The target is the protein with UniProt accession P78833.

Target sequence: MSFPASTHVYIAKIIGKKGEGDKILDLLSKVNEHVLKSEPFTKTYYFARDAKNPDYIFGLELYDSKEVLENSHKTSNPFLAFANYLTSTHAPLAEPLQLLNFKVVDGHLDKDNLGPDAKDYVLYTEYTGDSATLKQQLTVNPKADTSLIIHSLDDPSLYAVVTRYSKSGIEPGPAEISGATSVSQQVIYSGVGFLNRP

Starting antibody Fv, with VH and VL each numbered sequentially: VH: QVQLQQWGAGLLKPSETLSLTCAVYGGSFSDYYWSWIRQPPGKGLEWIGEIYHSGSTNYNPSLKSRVTISVETSKNQFSLKLSSVTAADTAVYYCARGDYWDGSFDYWGRGTLVTVSS VL: DIEMTQSPDSLAVSLGERATINCRSSQSVLYSSNNKNYLAWYQQNPGQPPKLLIYWASTRESGVPDRFSGSGSGTDFTLTISSLQAEDVAVYYCQQYYSTPYTFGQGTKVEIK

This is the structural model for those sequences.
């Protein structure tokens, strides 16, 4: 499945204080219910825990309409409840919310939904280096159920790759990219939402 | 009302560098892609490339080796450089606004004729 | 690259009559997930920049007269001028914005018969 050039991707990094991960994901599960029911043009809305830090929440959001984001998603009651919690005097975050902007370079999404009990891992890898070299060297993994190559709108040197395997015996492997000057990998699972709209 | 004003040298010799600037008035600079599009006399339109206010660019592969698009966000301006020009680069050059969420072009500059002598 | 092909190259139509311009893309510009066609139509008068008429294949840009309409899906698209006026004498271009590089049709010149 190819994506229009205008497809927009958010990577959310939500670093909660100790013990906050459960509440953050609970609020996000309610946002996800609204997105599934009422925002049919949101194609990815997935939030999950970092494998090493359960209070660090990674988010992947994919939109192909500014109208859905601005007029439906950001004004919904579940989203407002979530946003109000994050900015409340309770101060649940250990670090400021990061919302990173990307465009799709290449890839595909599968039709499976990951639930909180999912046994599949999502691998999120950031590559920093020469933009032209990274674009040439990063390739879609056809064996993965989800394989996205995304390019930062805010930092031209930054690419990221999102992969998921839903079938047994296929493990995410690190891509060997000679053009990268920095590589950062994050293993994610136990989330809410969907990687492709069912 | 959004307006795009463009300027730059209109007569070049072969091997010189084409340089054009477009200034944006009356609208947001940060919510859009900003494009250069050219039209040889009596012919169709060719998209050259685009830039986002962060400096992120996409270029037409046919021109990528010779094209640089840059932005001066504090001035709401973006510029085109096309190196090593030949007579084939003779065209009217337009700047245009593309929606961040799509790639249709709703506002255009008036165009600058650039002639490359033979 | 997605190639855009228009037909006819030129068209002569009597005032008040219907003008029909076709556009074909080499690949589908329909994104099934949002059911939108990433296709636009432009009008270009002599000595002027192109003017956006239609986007999403069938949505008129603000200020465009009702006589202009777009239709089609996937790979085949049509611009219709239901009752040609003198000011409609121009060259018309289709454009895909599904993938970069964005590409235009070669143009269709519309003249009064």
């Amino acid at each position: 499945m190819s994506f229009p050039a205008s497809t927009h991707v958010y990577i959310a990094k939500i670093i909660g204080k100790k013990g906050e991960g459960d509440k953050i994901l609970d609020l996000l599960s309610k946002v996800n219910e609204h997105v599934l029911k009422s925002e049919p043009f949101t194609k990815t809305y997935y939030f999950a825990r970092d494998a090493k830090n359960p209070d660090y929440i990674f988010g992947l959001e994919l939109y192909d309409s500014k109208e859905v984001l601005e007029n439906s998603h950001k004004t919904s009651n579940p989203f407002l409840a979530f946003a109000n919690y994050l900015t409340s005097t309770h101060a649940p975050l250990a670090e400021p919310l990061q919302l990173l902007n990307f465009k799709v370079v290449d890839g595909h999404l599968d039709k499976d939904n990951l639930g909180p009990d999912a046994k599949d891992y999502v691998l999120y890898t950031e590559y920093t280096g020469d933009s032209a070299t990274l674009k040439q060297q990063l390739t879609v993994n056809p064996k993965a159920d989800t394989s996205l190559i995304i390019h930062s709108l805010d930092d031209p040197s930054l690419y990221a790759v999102v992969t998921r395997y839903s079938k047994s015996g296929i493990e995410p492997g690190p891509a060997e990219i000679s053009g990268a000057t920095s590589v950062s990998q994050q293993v994610i699972y136990s989330g809410v939402g969907f990687l492709n709209r069912p | 009302q959004v307006q795009l004003q463009q300027w730059g040298a209109g007569l070049l010799k072969p091997s010189e560098t084409l340089s054009l600037t477009c200034a944006v008035y009356g609208g947001s600079f940060s919510d859009y892609y900003w494009s250069w599009i050219r039209q040889p006399p009596g012919k169709g339109l060719e998209w050259i490339g685009e830039i986002y206010h962060s400096g992120s660019t996409n270029y037409n592969p046919s021109l990528k080796s010779r094209v640089t698009i840059s932005v001066e966000t504090s001035k709401n301006q973006f510029s085109l450089k096309l190196s090593s020009v030949t007579a084939a680069d003779t065209a009217v050059y337009y700047c245009a606004r593309g929606d961040y969420w799509d790639g249709s072009f709703d506002y255009w500059g008036r165009g600058t004729l650039v002639t490359v002598s033979s | 690259d997605i190639e855009m092909t228009q037909s006819p190259d030129s068209l002569a139509v009597s005032l008040g009559e219907r003008a029909t311009i076709n556009c074909r893309s080499s690949q589908s510009v329909l994104y099934s997930s949002n059911n939108k066609n990433y296709l636009a139509w432009y009008q270009q008068n002599p000595g002027q920049p192109p003017k956006l008429l239609i986007y999403w294949a069938s949505t008129r840009e603000s200020g465009v007269p009702d006589r202009f309409s777009g239709s089609g899906s996937g790979t085949d698209f049509t611009l219709t001028i239901s009752s040609l006026q003198a000011e409609d004498v121009a060259v018309y271009y289709c454009q895909q914005y599904y993938s970069t590089p964005y590409t235009f049709g070669q143009g269709t010149k519309v003249e009064i018969k």

All structures and effects on binding described here are computed predictions, not laboratory measurements.

If you try VH S56Y+D99R+D102W with VL S99T, what outcome for binding do you anticipate? These positions lie in CDR-H2, CDR-H3 and CDR-L3, and their original contacts are unknown because the starting antibody has no reliable placement on the target. The prediction is essentially no change. The mutant is just as hard to place, so the starting design remains the running best.

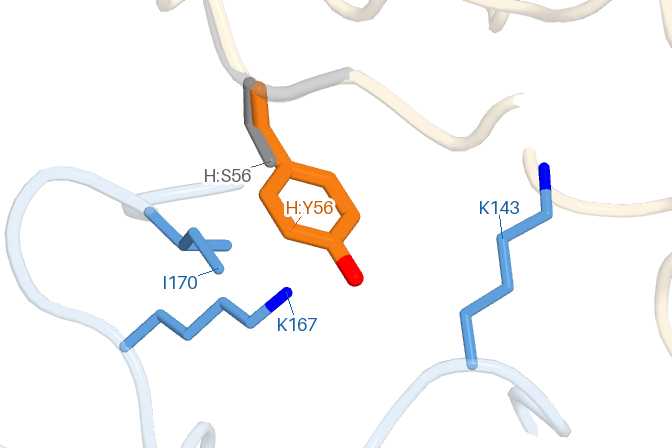
VH S56Y near target Lys143, Lys167 and Ile170, with the old binder overlaid on the new pose, the old side chain gray, the new one orange and target residues blue. Each close-up shows one of several predicted models, with close polar atoms joined by dashes; the text follows the consensus of the predictions, so the two can differ.

If we make VH W101E, do we lose affinity? The mutation trades a CDR-H3 tryptophan with no assignable partner for an acid. No, predicted binding stays equally poor. No definite interface emerges, and the mutation is dropped.

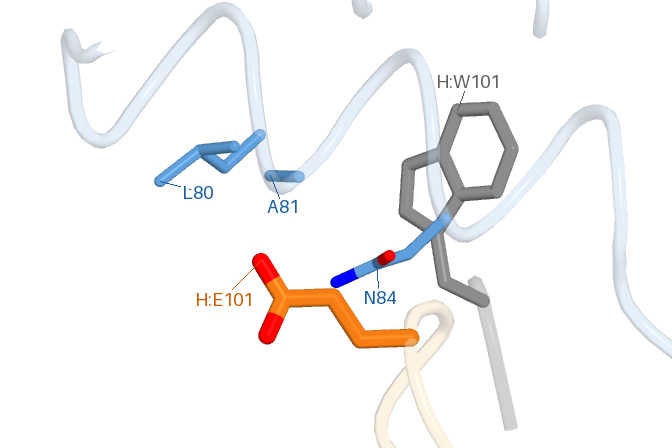
VH W101E near target Leu80, Ala81 and Asn84, with the old binder overlaid on the new pose.

Can you say whether the binder attaches better after VH Y33F+S56Y+W101D? Each heavy-chain CDR changes at one residue, none with known contacts. Yes, it is predicted to attach far better, and this becomes the running best.

VH Phe33 now lies against target Lys103 and Leu153, and VH Tyr56 against target His151 and Leu153, so the rings plausibly shelter the leucine from water. VH Asp101 touches target Ser65 and hydrogen-bonds to the backbone of target Lys66 and Glu67. A short carboxylate suits backbone NH groups, which may outweigh repulsion from that glutamate. The mutations arrive together, so none earns sole credit.

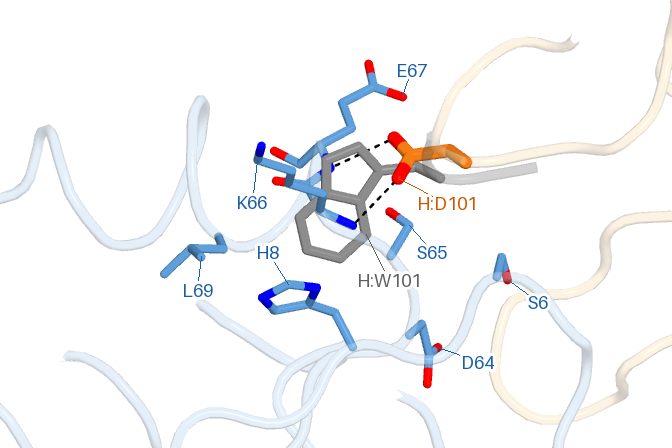
VH W101D among target residues including Ser65, Lys66 and Glu67.

What do you expect from VH D102W alone? In the running best, this CDR-H3 aspartate has no lasting contact with the target. The prediction is a large decline, and the mutation is set aside. The antibody no longer settles in a definite position, perhaps because the loop in its present form cannot accommodate a bulky indole.

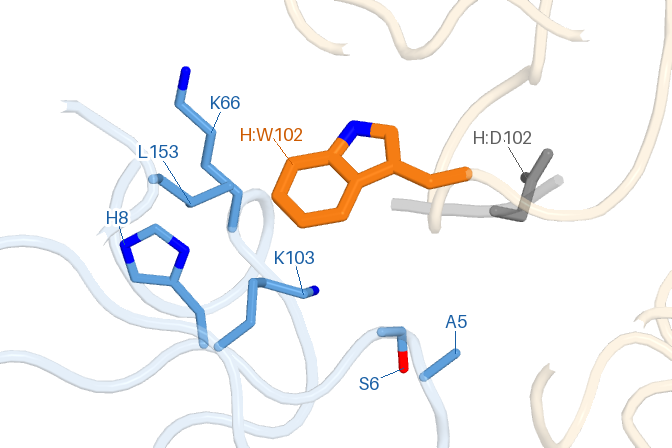
VH D102W with target residues including Ser6, Lys66 and Lys103.

If we make VH G98E with VL N34H, does affinity suffer? VH Gly98 in CDR-H3 has no regular target partner, while VL Asn34 in CDR-L1 rests against target Phe41. Yes, predicted affinity falls sharply, and neither mutation is kept. With no trustworthy pose, the cause is uncertain: replacing glycine may restrict one loop, or histidine may fit poorly in the other.

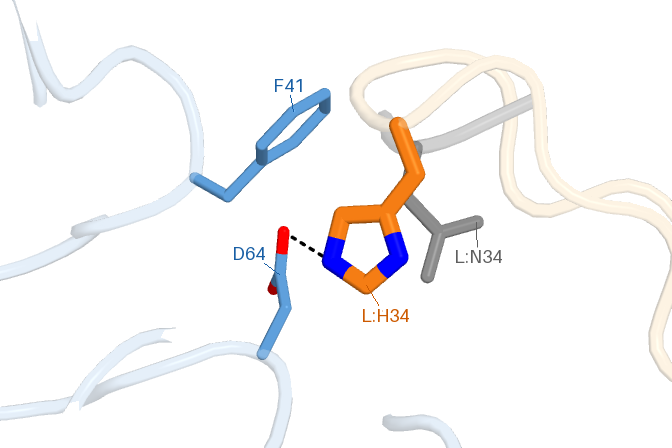
VL N34H with target Phe41 and Asp64.

Does the binder hold the target better after VH D102W+F105L? Neither original CDR-H3 residue consistently touches the target. No, it is predicted to hold far less well, and the running best stands. The placement is again uncertain, so a smaller side chain at VH 105 does not appear to help the loop accept tryptophan.

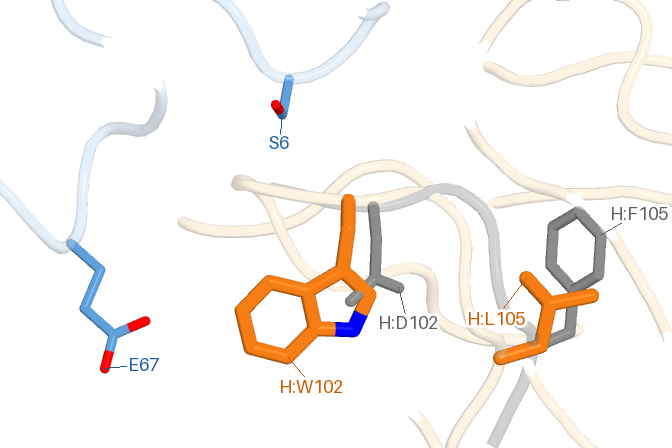
VH D102W+F105L with target Ser6 and Glu67.

What outcome do you anticipate for VH D102W+S104Y? VH Ser104, like VH Asp102, is a CDR-H3 residue without a stable target contact. The prediction is a large improvement, and both mutations join the running best.

VH Trp102 settles against target Ser6 and Ser65. VL Tyr31 and VL Ser33 gain hydrogen bonds to target Asp64, although VL Tyr98 leaves target Phe3. Since the tryptophan fares badly alone, VH Tyr104 makes the difference here, despite having no persistent target contact itself. It may support a loop shape that presents the indole to the target. Its effect without the tryptophan is untested.

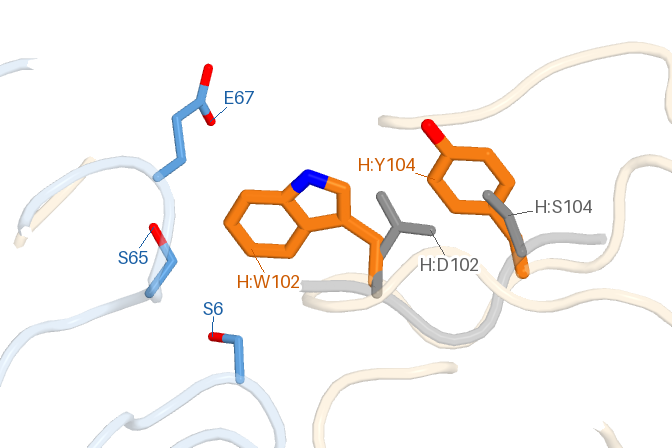
VH D102W+S104Y with target Ser6, Ser65 and Glu67.

Do we lose affinity with VH D99R and VL S99T? VH Asp99 in CDR-H3 has no steady partner on the target, and VL Ser99 in CDR-L3 only grazes target Ala5. No, predicted affinity is about the same, and the running best is unchanged.

The threonine also just grazes target Ala5, and the arginine brushes target Glu67. VH Tyr100 exchanges a hydrogen bond to target His8 for one to target Asn71, while VH Asn58 loses its bond to target Lys135. Gains and losses seem to cancel.

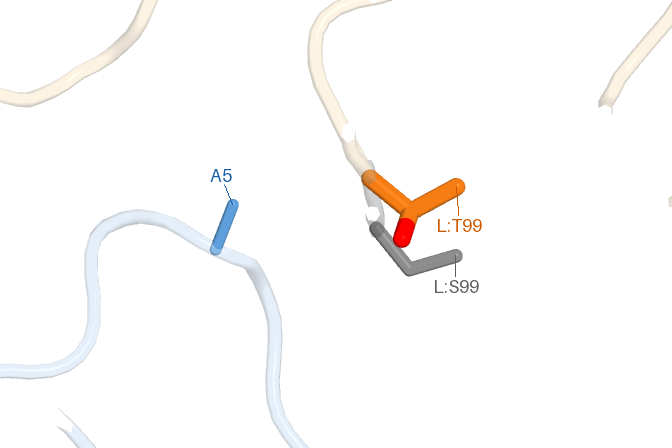
VL S99T beside target Ala5.

Would you say the binder attaches better after VH G98E with VL T100Y? The glycine makes no lasting target contact, and VL Thr100 in CDR-L3 scarcely reaches target Ala5. No, it is predicted to attach less well, and the pair is dropped.

VL Tyr100 makes fuller contact with target Ala5, but VH Glu98 finds no partner. VH Tyr52 loses target Leu153, and VH Tyr100 loses target His8. Both rounds containing VH G98E decline, which suggests that the loop prefers glycine, though neither isolates that mutation.

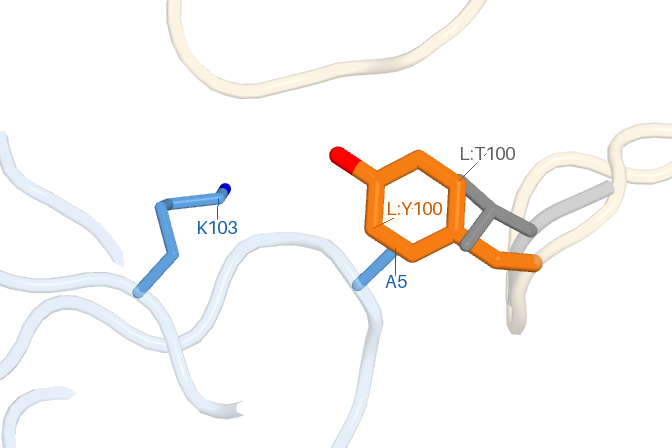
VL T100Y with target Ala5 and Lys103.

If you try VH D101A, what happens to binding? This CDR-H3 aspartate sits against target Ser65 and Lys66 and hydrogen-bonds to the backbone of target Lys66 and Glu67, close to the latter's negative charge. The prediction is a large decline, so aspartate stays.

Alanine only skims target Ser6 and Lys66, and its methyl group cannot accept hydrogen bonds. Those bonds are probably worth much more than any relief from charge repulsion.

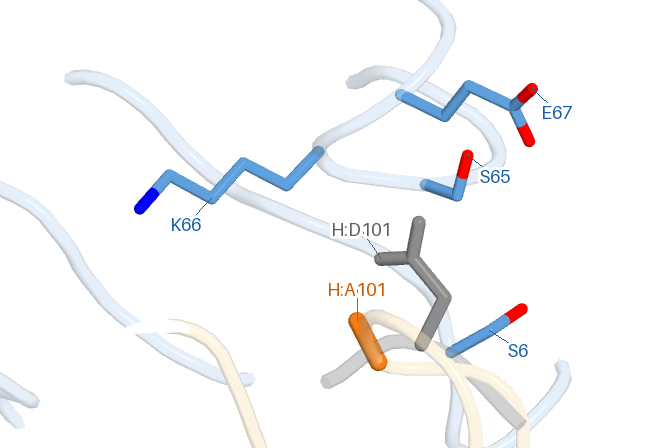
VH D101A with target Ser6, Ser65, Lys66 and Glu67.

Does VH D99R with VL S33D cost us affinity? VH Asp99 lacks a regular target contact, whereas VL Ser33 in CDR-L1 hydrogen-bonds to target Lys43 and Asp64. No, modelled affinity is roughly kept, and the running best stays as it is.

VL Asp33 forms a salt bridge with target Lys43, VH Arg99 with target Glu67, and VH Asp31 with target Lys66. However, hydrogen bonds to target Lys135 and His8 disappear. These losses, and the cost of stripping water from charged groups, may offset the new bridges.

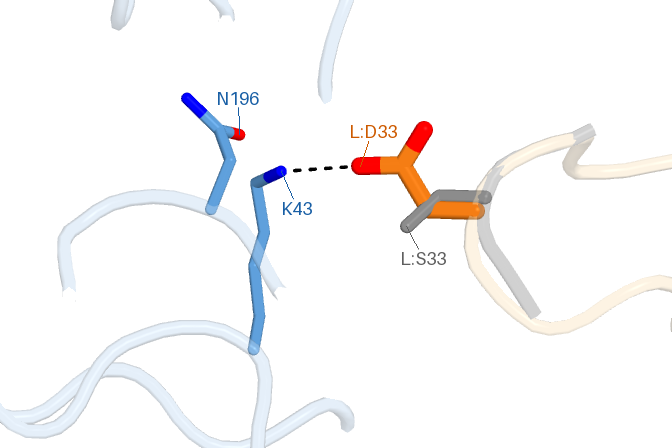
VL S33D with target Lys43 and Asn196, the old binder overlaid on the new pose.

Is attachment better after VH D99R with VL S33D+T100Y? Beforehand, VH Asp99 has no steady partner, VL Ser33 bonds to target Lys43 and Asp64, and VL Thr100 grazes target Ala5. Yes, predicted attachment is slightly better, and all three enter the running best.

VL Asp33 pairs with target Lys43 and VL Tyr100 lies against target Ala5, while VH Arg99 makes no lasting contact. Only the tyrosine distinguishes this design from the previous round's, so its broader surface against the small alanine may supply the modest gain.

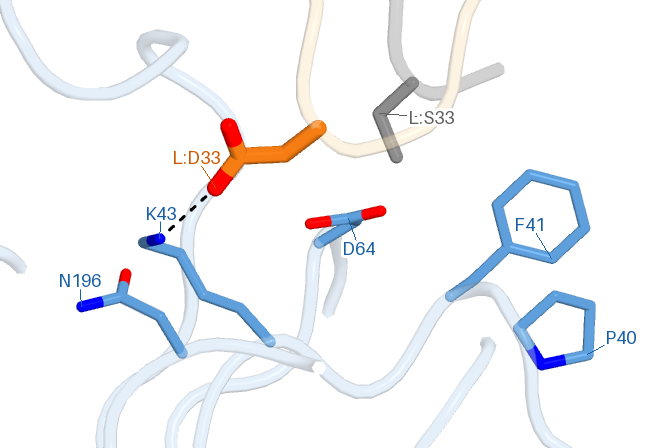
VL S33D among target residues including Phe41, Lys43 and Asp64.

What do you anticipate from VH S54H with VL K36V? VH Ser54 in CDR-H2 hydrogen-bonds to the backbone of target Leu153, and VL Lys36 in CDR-L1 lies against target Phe41. The prediction is a large decline, and both mutations are discarded.

No dependable pose remains. Histidine may be too large to replace serine's hydroxyl, or valine too short to reach the phenylalanine, but this round cannot separate the two.

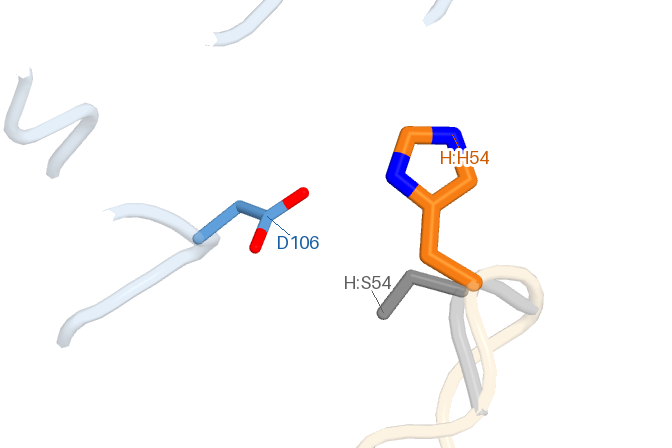
VH S54H near target Asp106, with the old binder overlaid on the new pose.

If we make VL Y31M, do we lose affinity? This CDR-L1 tyrosine rests on target Pro4. Yes, predicted affinity falls, and tyrosine is retained.

Methionine still touches the proline, but VL Asp33 loses its salt bridge to target Lys43. New contacts elsewhere, including a bridge from VH Arg99 to target Glu67, apparently do not compensate. A flat ring probably fits proline better than a flexible chain and may also steady the loop.

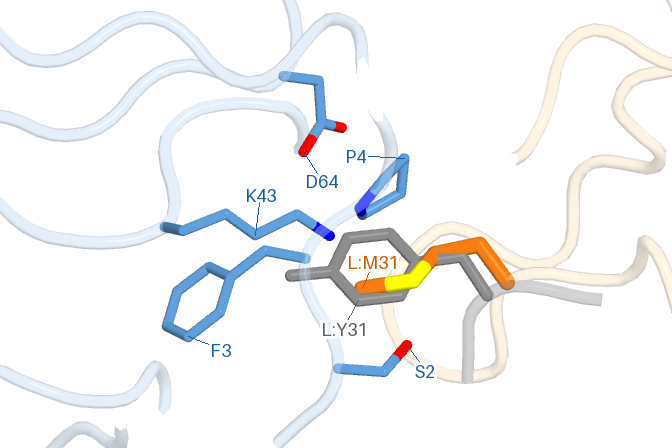
VL Y31M among target residues including Pro4, Lys43 and Asp64.

The best design overall comes from the twelfth round and carries VH Y33F+S56Y+D99R+W101D+D102W+S104Y with VL S33D+T100Y. It is predicted to bind far better than the start, through a confidently modelled interface.

Its sequence is: VH: QVQLQQWGAGLLKPSETLSLTCAVYGGSFSDYFWSWIRQPPGKGLEWIGEIYHSGYTNYNPSLKSRVTISVETSKNQFSLKLSSVTAADTAVYYCARGRYDWGYFDYWGRGTLVTVSS VL: DIEMTQSPDSLAVSLGERATINCRSSQSVLYSDNNKNYLAWYQQNPGQPPKLLIYWASTRESGVPDRFSGSGSGTDFTLTISSLQAEDVAVYYCQQYYSYPYTFGQGTKVEIK

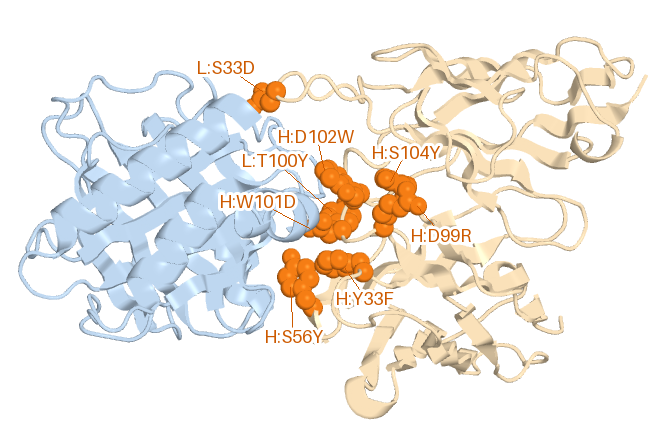
The whole final complex, with the target pale blue, the binder pale orange and side chains that differ from the start as orange spheres.

Against this target, the predictions favor a CDR-H3 that grips the stretch from target Asp64 to Val68. Aspartate at VH 101 bonds to target Ser65 and the Lys66 backbone and forms a salt bridge with target Lys103. Tryptophan at VH 102 covers that stretch, but helps only in designs with tyrosine at VH 104. In CDR-H2, the aromatic VH Tyr52 and Tyr56 lie against target Leu153, while the small, polar VH Ser54 bonds to its backbone.

On the light chain, the predictions favor tyrosines along the target's N-terminus: VL 31, 38 and 98 against target Pro4, and VL 100 and 102 against target Ala5. VL Asn34 and Lys36 contact target Phe41, and either serine or aspartate at VL 33 can engage target Lys43.

They disfavor alanine at VH 101, methionine at VL 31 and tryptophan at VH 102 without its accompanying tyrosine. VH G98E, VH S54H, VL N34H and VL K36V are also suspect, though each is tested only in combination. Extra salt bridges do not by themselves ensure better predicted binding.